The surface this binder covers is a short helical stretch of its target, a Primase C-terminal 2 domain-containing protein, together with parts of the nearby loops. It is chemically mixed, with tryptophan and tyrosine rings set among acidic side chains and a pair of arginines.

The target sequence: MSKQNLADMIGAFDCLAAAGFTVGAEWQAAHEICQAHEGEAPFDWGHALCHRIEGDDWNADYWYRRAGKRRGSGTVAEEWSVIKAELAAHL

The starting design, a helical minibinder of 90 residues: MSEEEVRKASKELIKEYRKEFDELLKLVKEKHKDNAKFMKEAEKIEKEFNDMETSIETMDPKAIDIEILEEILDDMIEELIELFGLPANQ

The predicted pose of the binder on its target:
């Protein structure tokens, strides 16, 4: 897993956060990055968050389980903050 | 297990669950046809099953975990059973 790929993920999800965590162009870009790295835990967690944002609960649950993570009990923004902190620790 | 075997197993698993899912979904919709809220819930579950099927069909076989897939499919069936068990809205 490359540091550039982690940085790209962070950038895409930060843009999605700036857009208000809504389905649109920023969501699509974040989702595509996660799809490109299926099976790598950080991207599978981000993939789950994408499906949480759009309200596709079964797909979100699949990717949470695949990532070894759980849906955050708080807001989407709070969960992204947790994901981002873990990713940044590896940069 | 080879990637080809995983692909075949996942397809067969979804096919088997699709049969039970469609039968239950029909029963749920018939029972709750006059309850807009429960019909919307049934339609959401239907969409999620269809989206999951598409996702698995296009997913890299290395990312497919049959045990996780079966757990998710079981949960979808259980959700329909629970919805069927709710009394028709009076």
């Amino acid at each position: 897993m490359s540091k550039q790929n982690l940085a790209d993920m962070i950038g895409a999800f930060d843009c999605l956060a700036a857009a208000g965590f809504t389905v649109g162009a920023e969501w699509q870009a974040a989702h595509e990055i996660c799809q490109a790295h299926e099976g790598e835990a950080p991207f599978d967690w981000g993939h789950a968050l994408c499906h949480r944002i759009e309200g596709d609960d079964w797909n979100a649950d699949y990717w949470y389980r695949r990532a070894g993570k759980r849906r955050g009990s708080g807001t989407v923004a709070e969960e992204w903050s947790v994901i981002k902190a873990e990713l940044a620790a590896h940069l | 297990m080879s990637e080809e075997e995983v692909r075949k197993a996942s397809k067969e698993l979804i096919k088997e669950y699709r049969k039970e899912f469609d039968e239950l979904l029909k029963l749920v919709k018939e029972k709750h046809k006059d309850n807009a809220k429960f019909m919307k819930e049934a339609e959401k579950i239907e969409k999620e099953f269809n989206d999951m099927e598409t996702s698995i069909e296009t997913m890299d076989p290395k990312a497919i975990d049959i045990e996780i897939l079966e757990e998710i499919l079981d949960d979808m069936i259980e959700e329909l059973i629970e919805l069927f068990g709710l009394p028709a809205n009076q």

None of these binders has been made or tested in a lab, so every structure and binding effect here is a prediction. Each round makes one edit to the template, meaning the best design so far, and compares the result with it.

What happens when D51S puts a serine in the binder's second helix? Predicted affinity is much higher, and this variant becomes the template. The binder's Asp51 sits close to the target's Asp56, one negative charge beside another. Serine is neutral, and its hydroxyl forms a hydrogen bond with that same aspartate. The binder's Lys44 and Glu48 also pick up contacts nearby. Trading a repulsion for a hydrogen bond probably accounts for the gain.

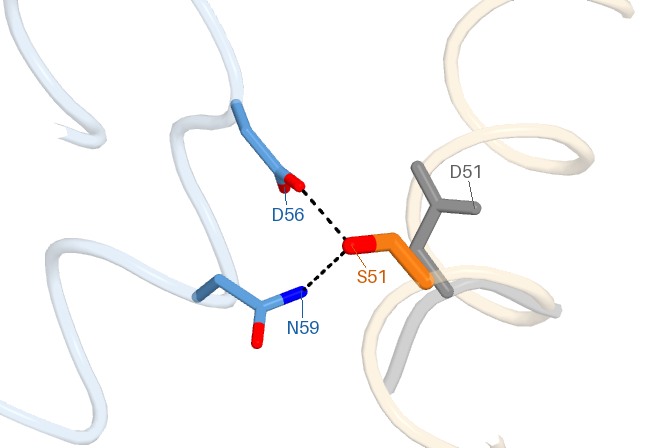
D51S beside the target's Asp56 and Asn59, with the old side chain in gray, the new one in orange and target residues in blue. Throughout, dashed lines are the polar contacts of just the one model drawn; some don't hold up in repeat predictions, and the text doesn't count them.

How does I68E, in the third helix, fare? It scores far below the template. The binder's Ile68 rests against the target's Tyr62, Arg65 and Arg66. Glutamate might seem a natural partner for arginines, but the variant has no reliable bound structure to inspect. A reasonable inference is that this spot needs nonpolar packing against the tyrosine ring and the arginines' hydrocarbon stems.

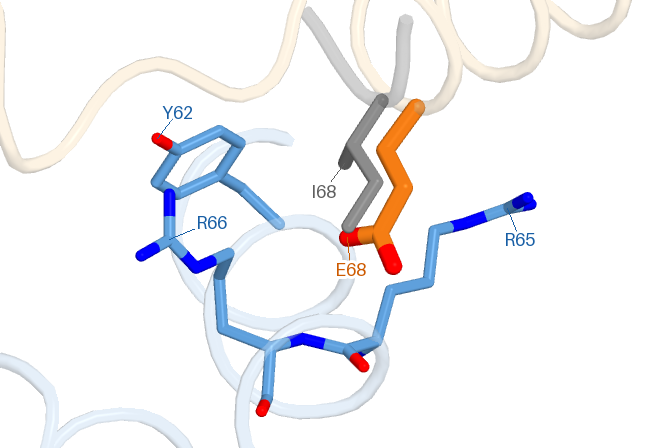
I68E with the target's Tyr62, Arg65 and Arg66.

What about M76V, further along that helix? Predicted affinity is about the same, so the template keeps its methionine. Both side chains lie against the target's Trp58. With valine, the binder's Glu48 and Glu79 form new contacts with that tryptophan, while some second-helix contacts with the target's Gly55 and Asn59 disappear. A smaller hydrophobic residue seems adequate here.

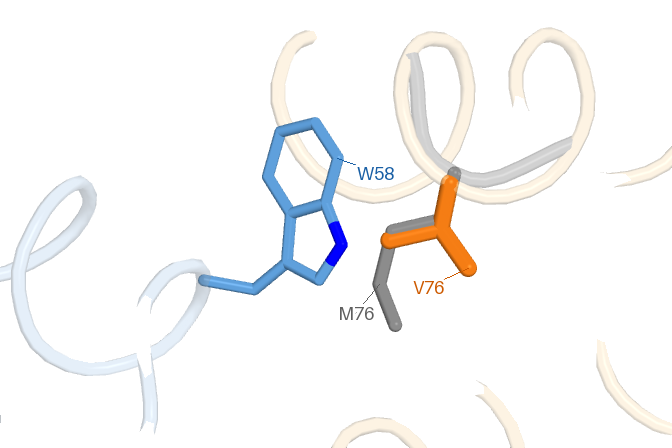
M76V next to the target's Trp58.

Does M52S, in the second helix, change anything? The variant scores level with the template and is not carried forward. The binder's Met52 touches the target's Trp58 and Asn59, whereas serine both touches Trp58 and hydrogen-bonds to it. The binder shifts, bringing its Ser55, Ile56 and Met59 onto that ring and breaking the salt bridge from its Lys44 to the target's Asp57. The gains and losses may roughly cancel.

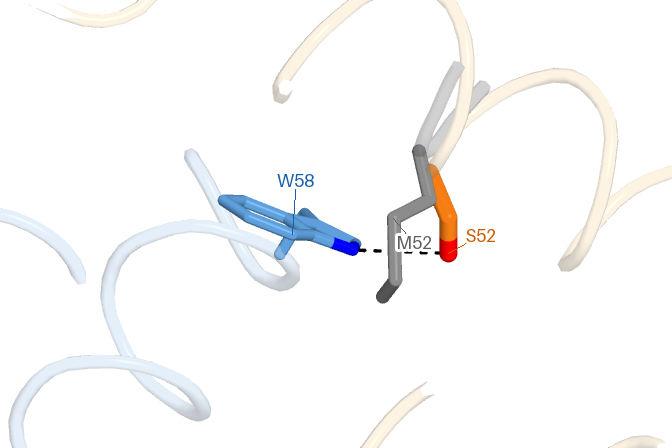
M52S near the target's Trp58, with the old binder overlaid on the new pose.

What does A63W do in the loop before the third helix? Predicted affinity comes out much lower. The binder's Ala63 tucks against the target's Glu38 and Trp63 and makes backbone hydrogen bonds with its Tyr62 and Arg66. The new tryptophan keeps those bonds and adds one to the backbone of Glu38, but it lies on the target's Glu38 and Gly39 and loses the target's Trp63. It is probably too bulky for the space alanine occupies.

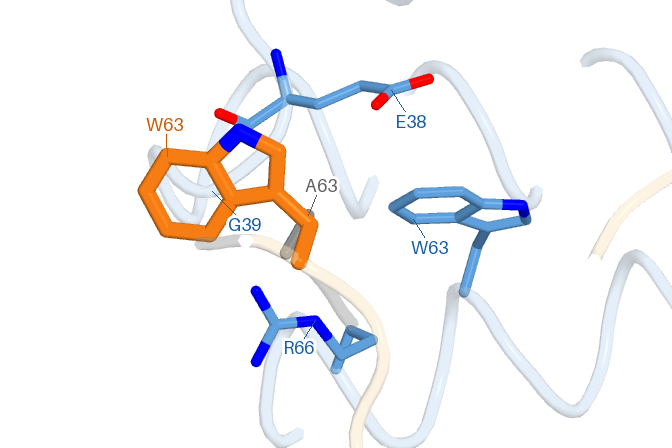
A63W among the target's Glu38, Gly39, Trp63 and Arg66.

And A63V, at the same position? This scores far below the template. Valine keeps the same target partners as alanine, so the local contacts do not explain the drop. Further away, the binder's Lys44 loses its hydrogen bond to the target's Gly55, and its Ser51 and Ser55 meet the target's Trp58. The branched side chain may nudge the binder into a less favorable seat.

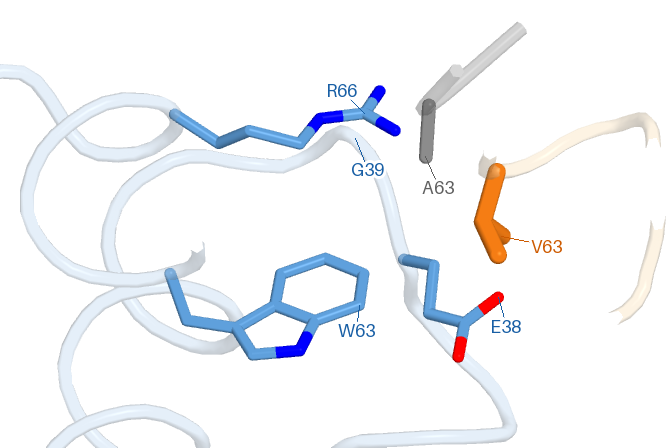
A63V with the target's Glu38, Gly39, Trp63 and Arg66.

Where does N35S, in the loop after the first helix, land? Predicted affinity is essentially unchanged, and the template stays. Neither asparagine nor serine makes a lasting contact with the target from this position. Both are small polar residues that suit loops, so the interface likely has little to respond to.

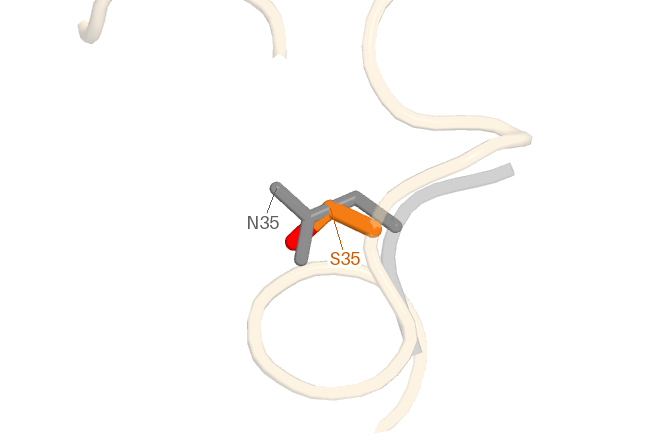
N35S, with no target residue close enough to be drawn.

What comes of M52N, back in the second helix? Predicted affinity is far lower. Asparagine hydrogen-bonds to the target's Trp58 but gives up methionine's packing against Trp58 and Asn59. The binder shifts much as it does with M52S, and its Lys44 again loses the salt bridge to the target's Asp57. Serine is tolerated, so polarity alone cannot be the cause. Serine does still pack against the ring, which may be what separates the two.

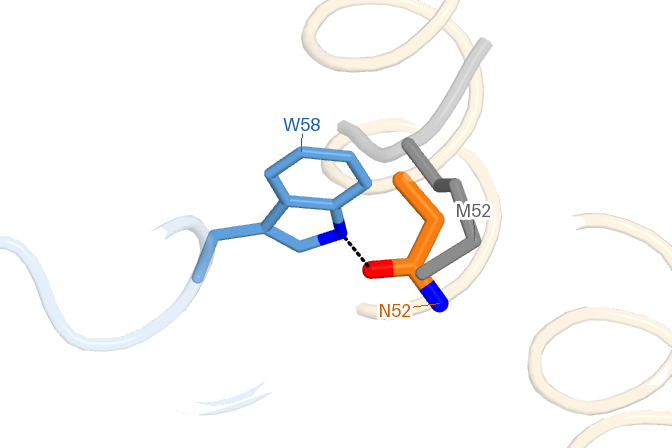
M52N near the target's Trp58, with the old binder overlaid on the new pose.

How does the design respond to E48S, one helical turn earlier? It scores above the template and takes its place, so later rounds carry both D51S and E48S. The binder's Glu48 makes several contacts, but it holds a negative charge near the target's Asp56 and Asp57. Serine removes that charge, hydrogen-bonds to the target's Asp56 and Asn59, and stays against its Trp58.

The binder's Lys44 and Ile45 now lean on that tryptophan too, although its Met52 leaves the ring and its Ser51 no longer bonds to the target's Asp56. As at position 51, relief from charge repulsion is a likely reason for the gain.

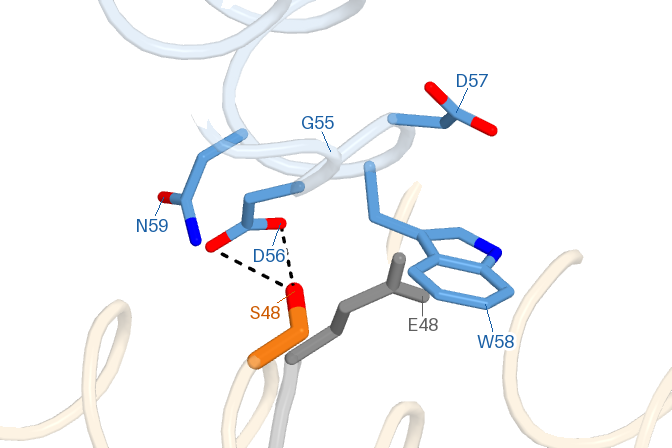
E48S alongside the target's Gly55, Asp56, Asp57, Trp58 and Asn59.

What does A63V do on this new template? Predicted affinity is lower. Like alanine, valine touches the target's Glu38 and Trp63, but the backbone hydrogen bond to the target's Arg66 is gone, as is the one between the binder's Lys62 and that arginine. The extra bulk seems to disturb how the loop sits. Valine trails alanine on both templates, though by less here.

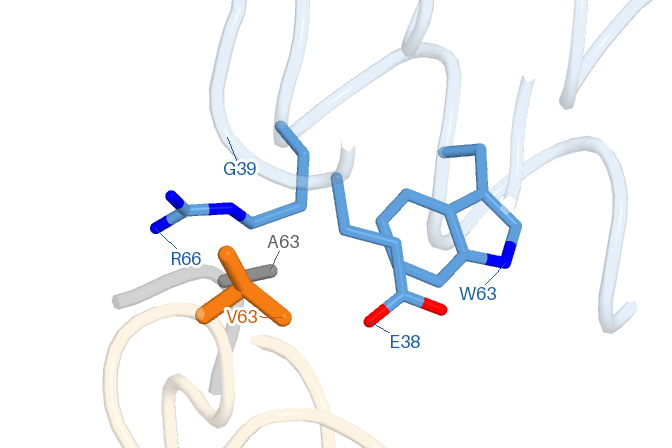
A63V on the updated template, with the target's Glu38, Gly39, Trp63 and Arg66.

What if the edit is A63D instead? The result scores well below the template. Aspartate preserves alanine's backbone hydrogen bonds, but it loses touch with the target's Trp63 and sets a negative charge beside the target's Glu38. The binder's Met59 also comes away from the target's Tyr62. Repulsion probably adds to the cost of a larger side chain at this position.

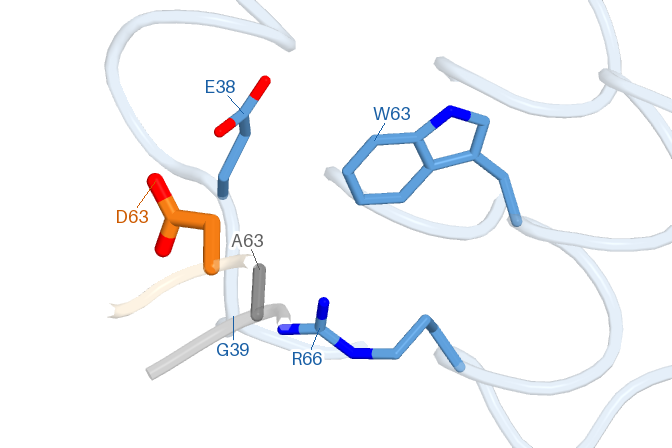
A63D among the target's Glu38, Gly39, Trp63 and Arg66.

Does I72V, in the third helix, make a difference? Predicted affinity holds about steady, and isoleucine stays. The binder's Ile72 lies across the target's Trp58, Asp61 and Tyr62. Valine, one carbon smaller, no longer reaches the aspartate but still meets both aromatic rings, and the binder's Glu79 gains a contact with the tryptophan. The rings appear to be the partners that matter.

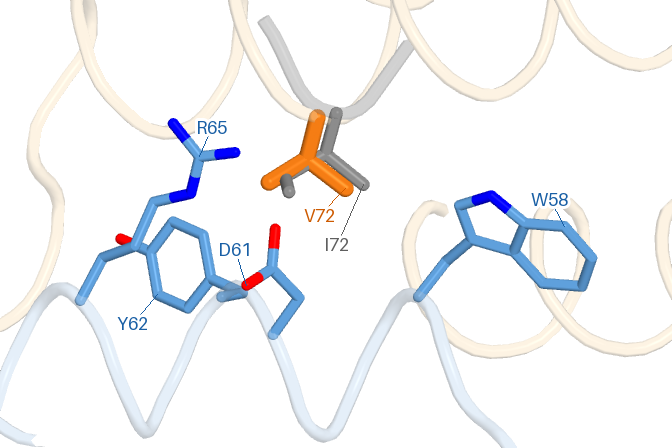
I72V facing the target's Trp58, Asp61, Tyr62 and Arg65.

How does D65L, just before the third helix, compare? It scores far below the template. The binder's Asp65 forms a salt bridge with the target's Arg66 and a backbone hydrogen bond with the target's Tyr62. Leucine retains the backbone bond and rests against the arginine, but it cannot pair with the charge, and the binder's Ile68 loses its own contact with that arginine. The missing salt bridge is the likeliest cause.

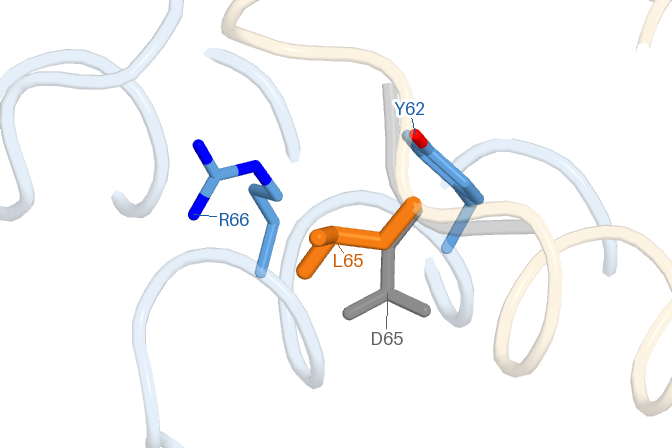
D65L beside the target's Tyr62 and Arg66.

What is the effect of M76Q in the third helix? Predicted affinity is much lower. Glutamine touches the target's Trp58 just as methionine does, but the binder's Lys44 and Ile45 come off that ring, and the hydrogen bonds of the second helix rearrange. Since valine is tolerated here on the earlier template, the trouble is probably the polar amide, which suits an aromatic surface less well than a greasy side chain.

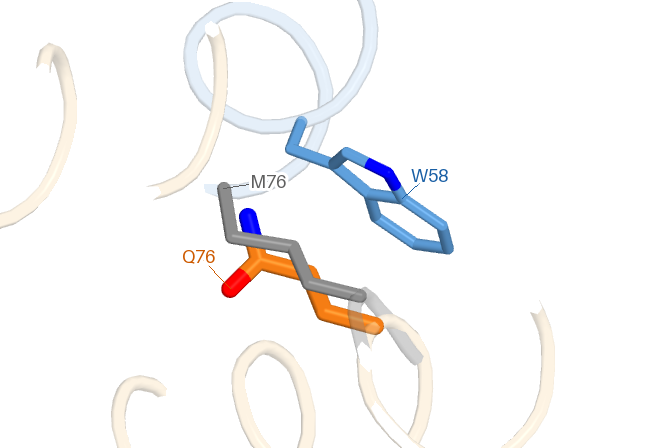
M76Q next to the target's Trp58.

Where does I72G leave the design? It scores far below the template. Glycine has no side chain, so isoleucine's packing against the target's Trp58, Asp61 and Tyr62 gives way to a faint brush with its Trp58 and Arg65. Glycine also tends to destabilize helices. Taken with the valine result, this suggests that position 72 can be trimmed as long as it still covers the rings.

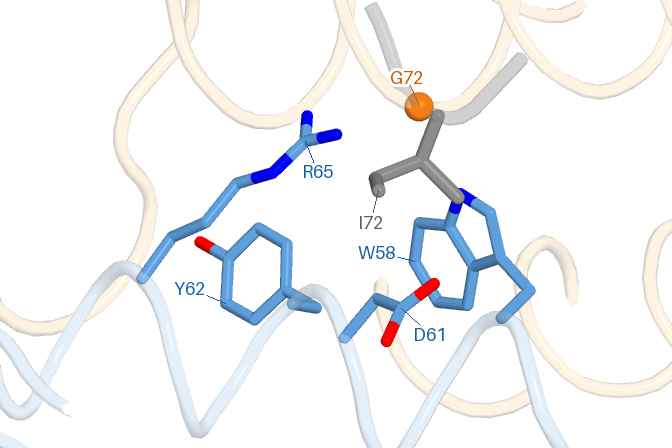
I72G facing the target's Trp58, Asp61, Tyr62 and Arg65.

What about L27A, in the first helix? The variant scores on a par with the template and is set aside. Neither leucine nor alanine holds a contact with the target here. Elsewhere, the binder's Lys44 bonds to the backbone of the target's Gly55 and the binder's Glu79 meets the target's Trp58, with no evident net benefit.

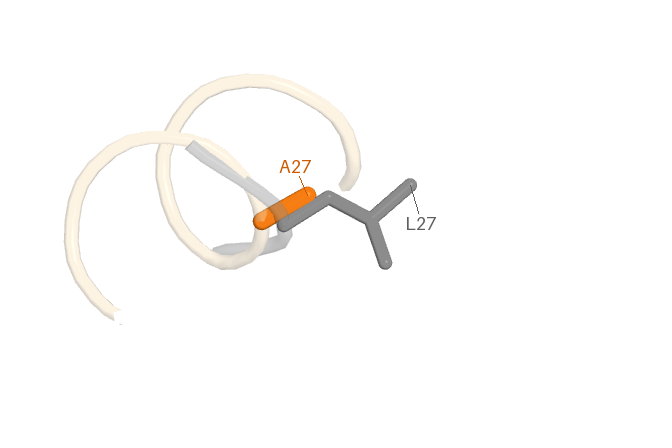
L27A, with no target residue near enough to appear.

How does E71D play out in the third helix? Predicted affinity stays about where it is, so the template keeps Glu71. Glutamate and aspartate each form a salt bridge with the target's Arg65. Arginine is long and flexible, which may let it reach the negative charge on either side chain.

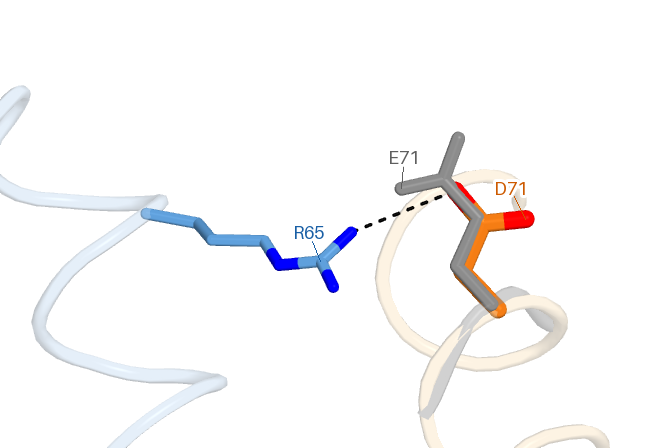
E71D with the target's Arg65.

What does D65Q bring to the loop? Predicted affinity is far lower. Like leucine, glutamine keeps the backbone hydrogen bond with the target's Tyr62 and touches the target's Arg66 without aspartate's salt bridge. The second helix's contacts also change, with the binder's Ser48 losing its bond to the target's Asp56. A polar and a nonpolar replacement both fall well short, which points to the negative charge as the useful feature.

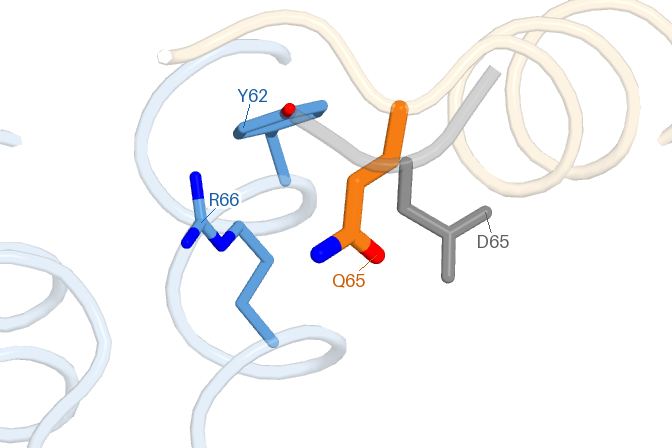
D65Q beside the target's Tyr62 and Arg66.

What happens with S48D in the second helix? It scores far below the template. Aspartate still touches the target's Trp58, but it loses serine's hydrogen bonds to the target's Asp56 and Asn59 and returns a negative charge to the neighborhood of Asp56. The binder's Lys44 and Ile45 also leave the tryptophan. Both acidic residues rank below serine here, consistent with repulsion from the target's aspartate.

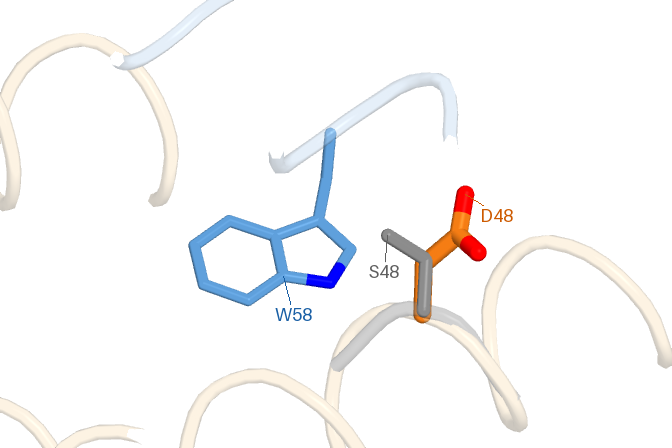
S48D near the target's Trp58, with the old binder overlaid on the new pose.

The best design overall is the template carrying D51S and E48S. Its predicted affinity is much higher than the starting design's, and its interface is modelled with confidence.

Its sequence: MSEEEVRKASKELIKEYRKEFDELLKLVKEKHKDNAKFMKEAEKIEKSFNSMETSIETMDPKAIDIEILEEILDDMIEELIELFGLPANQ

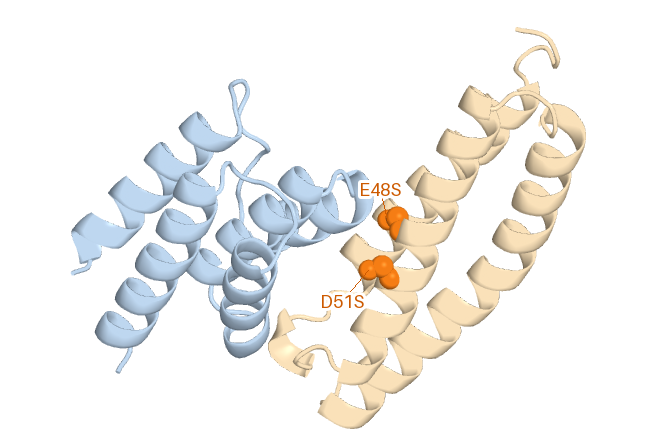
The whole final complex, with the target in pale blue, the binder in pale orange and the side chains changed by D51S and E48S as orange spheres.

The predictions favor a binder that matches this target's charges locally. Near the target's Asp56 and Asp57, binder positions 48 and 51 do better with small, neutral serine than with an acid. Near the target's arginines, acids are welcome: the binder's Asp65 pairs with the target's Arg66 and outranks both neutral replacements, while either acid at binder position 71 pairs with the target's Arg65.

Over the target's Trp58 and Tyr62, the predictions favor hydrophobic side chains from the binder's third helix: isoleucine at 68, isoleucine or valine at 72, and methionine or valine at 76. Binder position 52 accepts methionine or serine, and position 63 does best with alanine, whose small size seems to let the loop lie close to the target. The choices to avoid in the binder are acids at 48, 51, 63 and 68, extra bulk at 63, loss of the charge at 65, asparagine at 52, glycine at 72 and glutamine at 76.